Sequence edits in a minibinder against Fusobacterium acylphosphatase

The site addressed here on Fusobacterium acylphosphatase mixes exposed aromatic side chains with a glycine-containing loop and a lysine-rich helix. A binder must cover the nonpolar surface while compensating any polar or charged group that it removes from water. The starting design, a minibinder of 91 residues, meets this surface mainly through two helices.

Target sequence: MKTYHYIVSGKVQGVGYRFCVGYKLKKLEMRGIIRNLDSGDVEIYLQGEEKKIKDCERYIKLGSPYGKVSNIKKEIVDIKEFSKFNIEY

Starting binder sequence: NEEENLTEEEKEELELAKEFLREQGKHLREELKKDPENAIEIAERFEDIMKELLPRRVRRALNAAFMGADEDGNLWEELRRRRRARRAAAQ

The predicted pose of the binder on its target:
Amino acid sequence: MKTYHYIVSGKVQGVGYRFCVGYKLKKLEMRGIIRNLDSGDVEIYLQGEEKKIKDCERYIKLGSPYGKVSNIKKEIVDIKEFSKFNIEY
Amino acid sequence: NEEENLTEEEKEELELAKEFLREQGKHLREELKKDPENAIEIAERFEDIMKELLPRRVRRALNAAFMGADEDGNLWEELRRRRRARRAAAQ
């Protein structure tokens, strides 16, 4: 399954990033997962309609009101299909 | 009770909000020890985020099922109490 993979760096943990971004990705009916990494980064796997990817990336870049995204590493991977969008804590 | 009136999507949103508050509570317990005024401000910011994102029905259910219900909910109720006291003192 074509999957977009993002590693998001900056002030993105402890600032509501996963909640804000994850909620919006879920409302767009995307599939995948968002989670904190031990590095302090946030990891996102994103699957869904290609036409929605640019809107999703706007939310990923915007982040949360009290956070700050400083860098995003993006790649395309081929992994299993997710059945829903999971926000992991 | 409040949870039974929620759609399946709203039930998922409720559980998401509970997990968010538990996660942030871990940070806030430490911050409350170091800088209580900052902990109060951080808690207020996260409550504002929840008001912006969650429907009223979900927030009502969250307040009924989580706030004050256990150690995590007790923390959030205490931070609310301190916020109210700070506002009263500022008048």

All structures and effects on binding are computed estimates, presumably reasonable but never measured. Each variant is made from, and compared with, the best design so far, called the parent.

1. I49M and L54P are made together. In the parent, Ile49 of helix 2 rests against target Phe19, Cys20, Pro65 and Tyr66, and Leu54, in the following loop, touches target Phe19 and Tyr23. In this binder, the pair is predicted to reduce binding greatly. No reliable bound arrangement emerges, and the parent is kept. Proline may distort the backbone, or methionine may fit less snugly, but their effects cannot be separated.

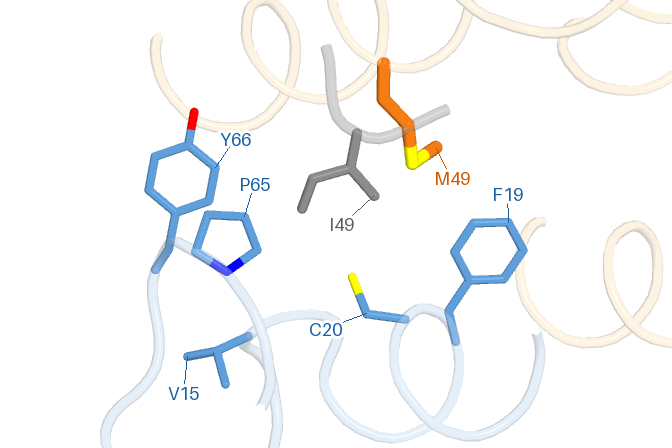
I49M laid onto the parent's pose, with the old side chain gray, the new one orange, and target residues including Phe19, Cys20, Pro65 and Tyr66 blue. Dashes in these pictures mark polar contacts in a single prediction; a bond that most other predictions lack is treated as absent in the text.

2. E12Y replaces a helix 1 glutamate that forms a salt bridge with target Lys26. Of the parent and the variant, the better predicted binder is the parent. The variant cannot be placed on the target with confidence. Tyrosine carries no charge, so the loss of the ion pair is a plausible cause.

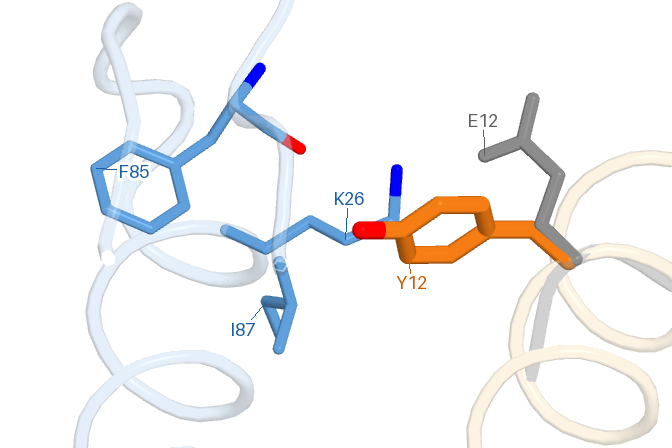
E12Y laid onto the parent's pose, with target Lys26, Phe85 and Ile87.

3. I42M alters a helix 2 residue that has no consistent contact with the target. The variant's modelled binding roughly parallels that of the parent, which is retained. Met42 reaches target Tyr66, while binder Leu16 loses contact with target Phe19, and the two changes may offset each other.

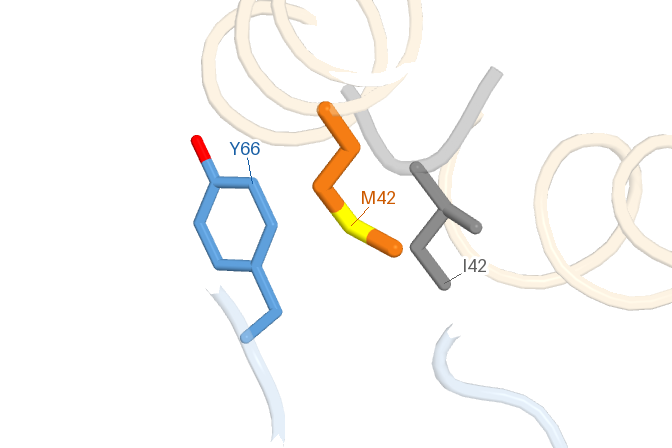
I42M beside target Tyr66.

4. L16H changes a helix 1 leucine that lies against target Phe19, Ile87 and Tyr89. If this edit is made, the binder is expected to bind better. His16 keeps those neighbours and adds both packing and a hydrogen bond with target Tyr23, suggesting that a compact polar ring suits this aromatic cluster. Elsewhere, binder Glu9 and Glu13 replace Glu12 as partners of target Lys26, and binder Phe20 reaches target Cys20. Binder Arg45 leaves target Tyr66, and binder Leu53 loses its backbone hydrogen bond to target Tyr23. L16H is carried forward.

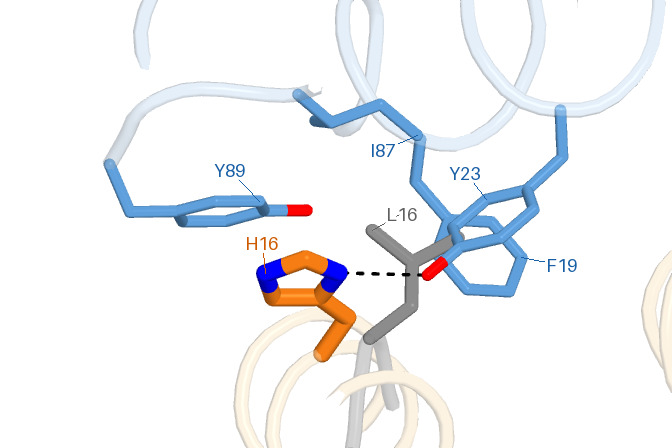
L16H among target Phe19, Tyr23, Ile87 and Tyr89.

5. E23K reverses a charge on helix 1, where the parent's Glu23 touches target Gly14 and hydrogen bonds to the backbone of target Gly16. Against the parent, the edit is predicted to leave a far poorer binder, and it is dropped. The variant's placement is uncertain. Lysine cannot accept a hydrogen bond from a backbone amide, and it may be repelled by target Arg18, which pairs with Glu23 in the starting design.

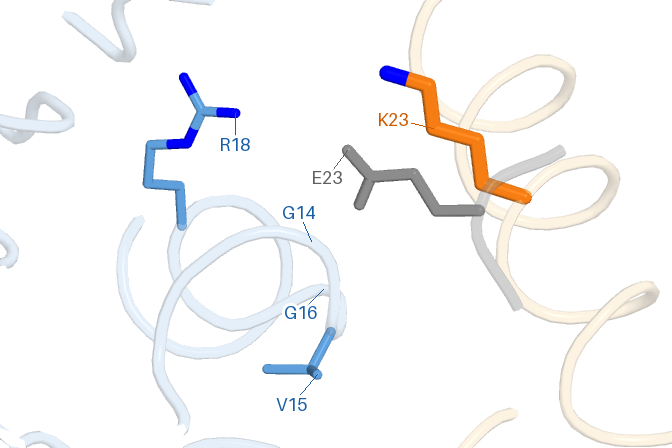
E23K with target Gly14, Val15, Gly16 and Arg18.

6. H16Y exchanges the ring that sits among target Phe19, Tyr23, Ile87 and Tyr89 and hydrogen bonds to Tyr23. Under this edit, computed binding is much worse, so His16 stays. No dependable complex is obtained. Tyrosine is also aromatic and polar, but it is presumably too long for the space that histidine fills.

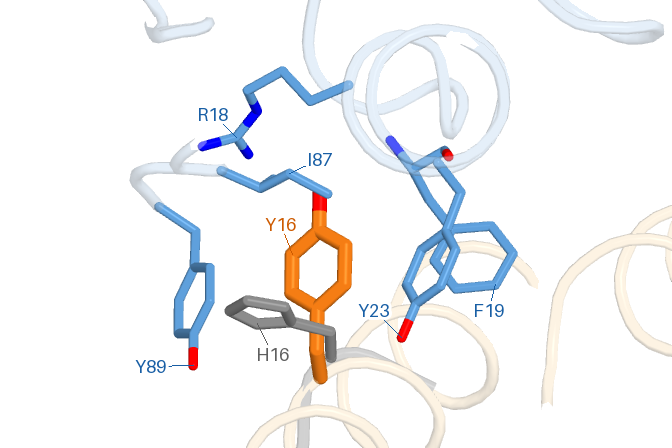
H16Y with target Phe19, Tyr23, Ile87 and Tyr89.

7. Q24Y and H27I are combined on helix 1. Gln24 only grazes target Val15, Gly16 and Tyr66, whereas His27 hydrogen bonds to the backbone of target Gly14 and leans on Tyr66. In this binder, the pair does not appreciably alter predicted binding, and neither edit is kept. Tyr24 hydrogen bonds to the backbone of target Val15 and contacts both Val15 and Tyr66, while Ile27 retains only the Tyr66 contact. Binder Glu13 also parts from target Lys26, and binder Phe46 from target Tyr66. Gains and losses appear to cancel.

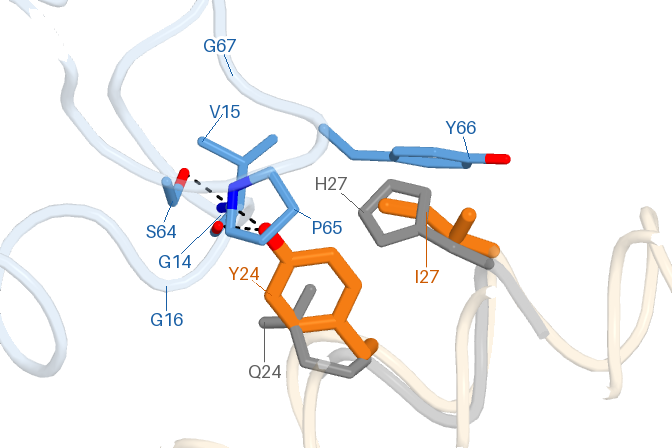
Q24Y and H27I with target Gly14, Val15, Gly16, Pro65 and Tyr66.

8. E19I replaces a helix 1 glutamate that lies against target Tyr89. Of the two designs, the better modelled binder is the variant, which becomes the parent. Ile19 makes only glancing contact with Tyr89, so the contacts do not explain the gain. Removing a carboxylate from beside an aromatic ring may lower the cost of excluding water.

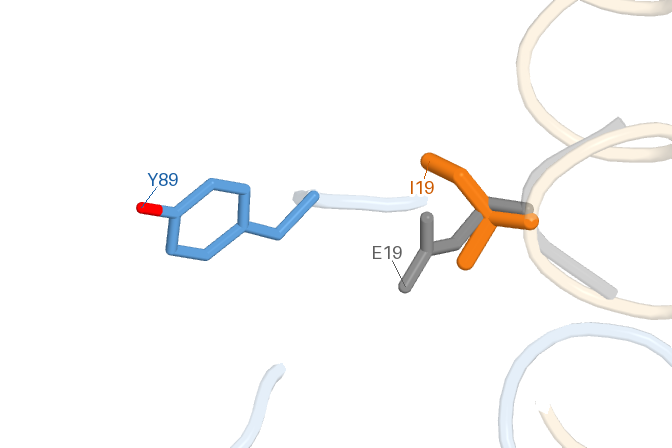
E19I beside target Tyr89.

9. F20I and E23Y are made together on helix 1. Phe20 covers target Gly16, Phe19 and Cys20, and Glu23 touches target Gly14. In predicted binding, the variant underperforms the parent by a wide margin and is discarded. Its position on the target is unresolved. Isoleucine may leave a gap where the phenyl ring lay, and tyrosine may crowd the target loop, but either edit could account for the loss.

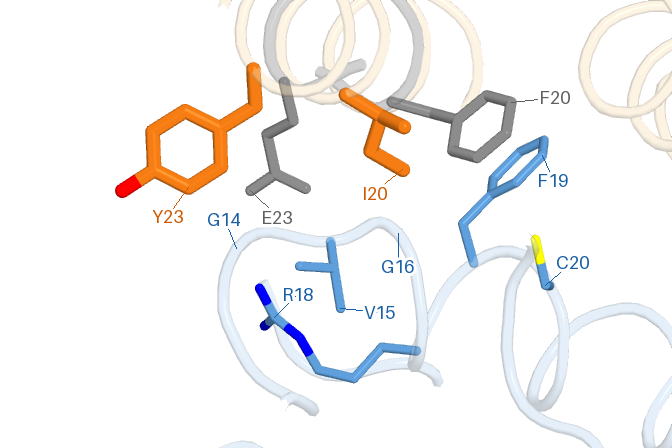
F20I and E23Y with target Gly14, Gly16, Arg18, Phe19 and Cys20.

10. E23Q is paired with I42M. In this parent, Glu23 touches target Gly14 and Ile42 touches target Tyr66. If both edits are made, the binder is predicted to bind far better. Gln23 keeps the Gly14 contact and hydrogen bonds to the backbone of target Gly16, while Met42 spans target Pro65 and Tyr66. A neutral amide may be easier to bury against the loop than a carboxylate. I42M alone makes little difference in variant 3, which hints at a role for Gln23, but the parents differ and the credit remains with the pair. Both edits are carried forward.

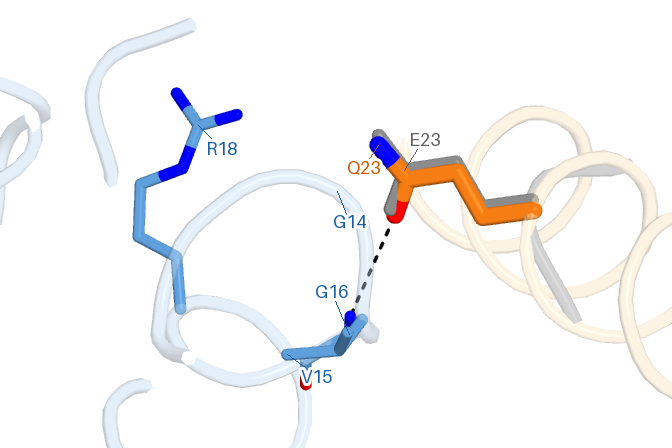
E23Q with target Gly14, Val15, Gly16 and Arg18.

11. H16R replaces the histidine that contacts target Phe19, Tyr23, Ile87 and Tyr89 and hydrogen bonds to Tyr23. Against the parent, it is expected to give a much poorer binder, and it is not adopted. Arg16 preserves these interactions and adds a hydrogen bond to the backbone of target Ile87. Binder Leu54 gains target Tyr23, while binder Gln23 loses its bond to target Gly16. The contacts do not readily explain so large a loss, although confining a long, charged side chain may be costly.

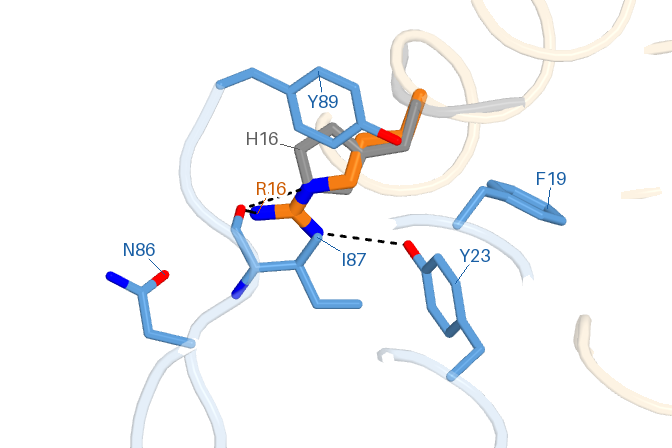
H16R with target Phe19, Tyr23, Ile87 and Tyr89.

12. F46R and L54H alter two nonpolar residues. Phe46 of helix 2 lies on target Pro65 and Tyr66, and Leu54 of the loop lies on target Phe19. Under these edits, modelled binding is far worse, and the parent stands. The variant has no trustworthy bound structure. Polar replacements probably suit these hydrophobic contacts poorly, though the share of each is unknown.

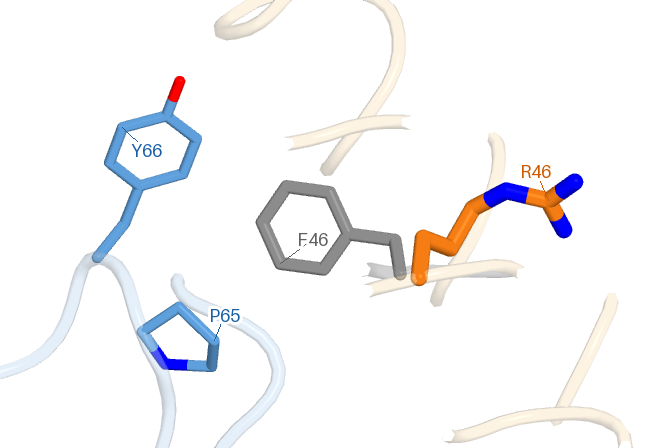
F46R laid onto the parent's pose, with target Pro65 and Tyr66.

13. E12K reverses the charge of binder Glu12, which now only brushes target Tyr23, Asn86 and Ile87. In this binder, the edit has essentially no predicted effect and is not kept. Lys12 sits near the like charge of target Lys84 without evident penalty. The contrast with E12Y may arise because Glu12 no longer forms a salt bridge in this parent.

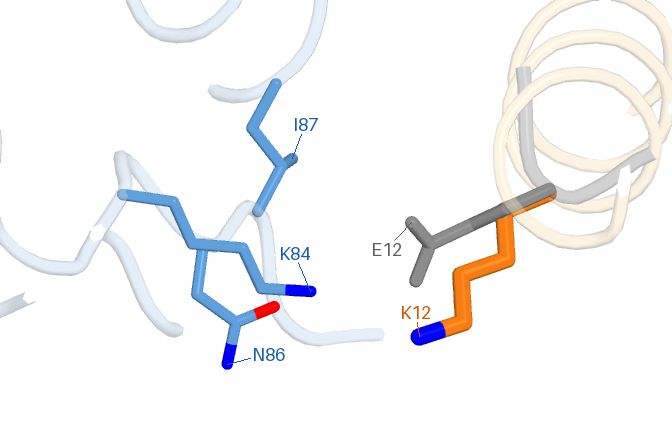
E12K with target Lys84, Asn86 and Ile87.

14. E52D shortens a helix 2 residue that makes a backbone hydrogen bond to target Lys27. Of the parent and the variant, neither is clearly the better predicted binder, so the parent remains. Asp52 keeps that bond and adds salt bridges to target Lys24 and Lys27, while binder Gln23 loses its bond to target Gly16. These changes may balance, or the ion pairs may be worth little in competition with water.

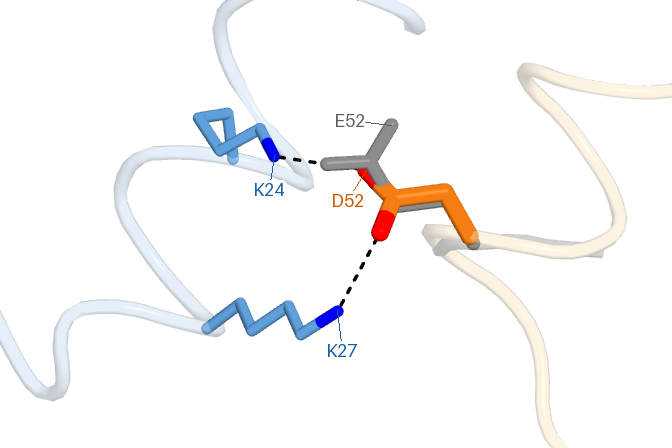
E52D with target Lys24 and Lys27.

15. L54G removes the loop side chain that touches target Phe19. The variant's computed binding falls far below the parent's, and Leu54 is retained. Gly54 makes no lasting contact. Binder Ala17 and Ile49 now meet target Phe19, and binder Glu52 replaces Leu53 against target Lys24, but binder His16 loses target Ile87. Reduced hydrophobic cover and a more flexible loop are both plausible causes.

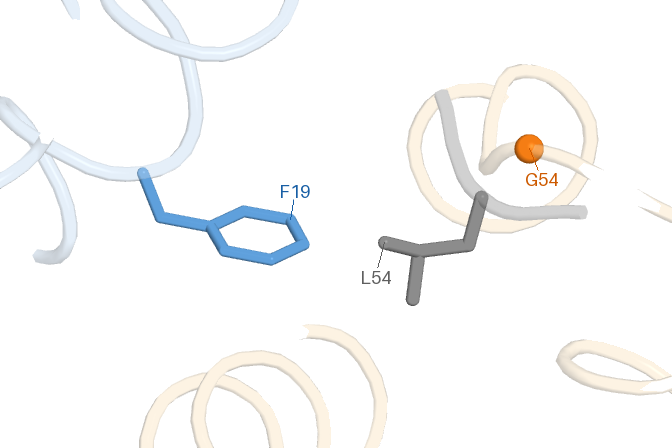
L54G beside target Phe19.

16. E52W puts a large aromatic residue at the helix 2 position that makes a backbone hydrogen bond to target Lys27. If it is made, the binder is expected to bind about equally well, and the parent is kept. Trp52 preserves the bond and lies against target Lys24, Lys27 and Tyr59. As with aspartate, added contacts bring no clear gain, suggesting that this side chain matters little.

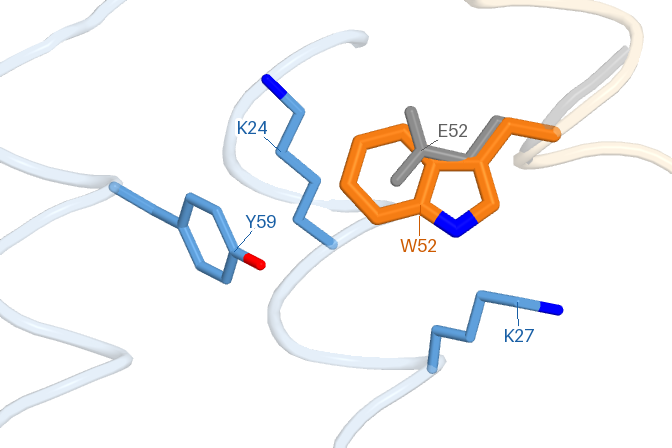
E52W with target Lys24, Lys27 and Tyr59.

17. E31W changes a helix 1 glutamate in marginal contact with target Tyr66. Against the parent, it is predicted to leave a poorer binder and is set aside. Trp31 is just as loosely engaged with Tyr66, so the contacts offer no explanation. Losing a negative charge near a lysine-rich target might contribute.

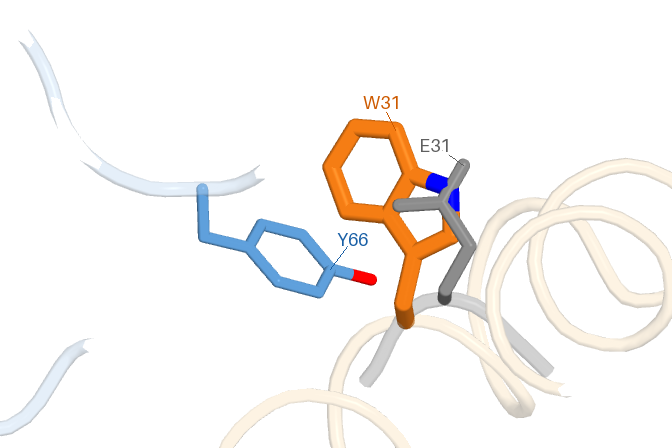
E31W beside target Tyr66.

18. H16K and M42K place a lysine on each helix. His16 contacts target Phe19, Tyr23, Ile87 and Tyr89, with a hydrogen bond to Tyr23, and Met42 covers target Pro65 and Tyr66. Under these edits, predicted binding is worse, and neither is kept. Both lysines retain the packing partners, but Lys16 bonds to the backbone of target Ile87 instead of to Tyr23. Binder Ala17 replaces Met50 against target Phe19, binder Glu31 engages target Tyr66, and binder Glu13 loses its salt bridge to target Lys26. Charge in either nonpolar patch may be responsible.

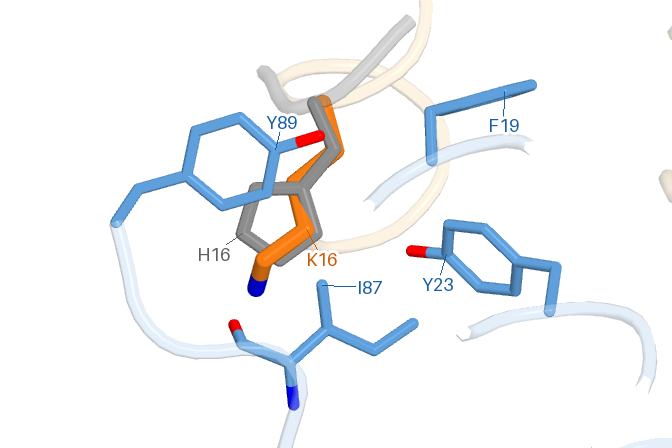
H16K with target Phe19, Tyr23, Ile87 and Tyr89.

The best design overall is variant 10, which carries L16H, E19I, E23Q and I42M. It is predicted to bind far better than the starting design, and its interface is modelled with confidence.

Final binder sequence: NEEENLTEEEKEELEHAKIFLRQQGKHLREELKKDPENAIEMAERFEDIMKELLPRRVRRALNAAFMGADEDGNLWEELRRRRRARRAAAQ

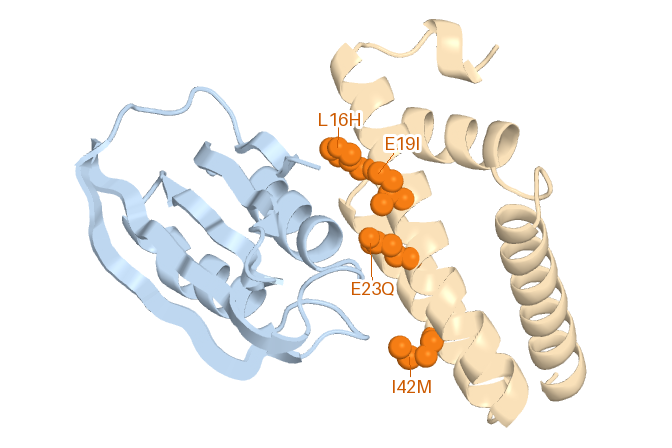
The final complex, with the target pale blue, the binder pale orange, and side chains that differ from the start as orange spheres.

The predictions favor a largely hydrophobic interface with a few neutral hydrogen-bonding groups. On binder helix 1, histidine is the best residue tried at position 16, where it sits among the target's aromatic rings and bonds to Tyr23. Isoleucine is preferred to glutamate at position 19, beside target Tyr89. Binder Phe20 covers target Gly16, Phe19 and Cys20, and binder Gln23 offers an amide to the target loop backbone, an edit favored together with Met42. On helix 2, nonpolar Met42, Phe46 and Ile49 cover the target's Pro65 and Tyr66 patch, and the following loop needs a hydrophobic side chain such as Leu54 against target Phe19. The evidence for binder positions 20, 46 and 49 comes only from paired edits.

The predictions disfavor larger or positively charged residues at binder position 16, lysine at 23, tryptophan at 31 and glycine at 54. An acidic partner for target Lys26 appears worth keeping, whereas extra salt bridges or aromatic bulk at binder position 52 bring no predicted benefit.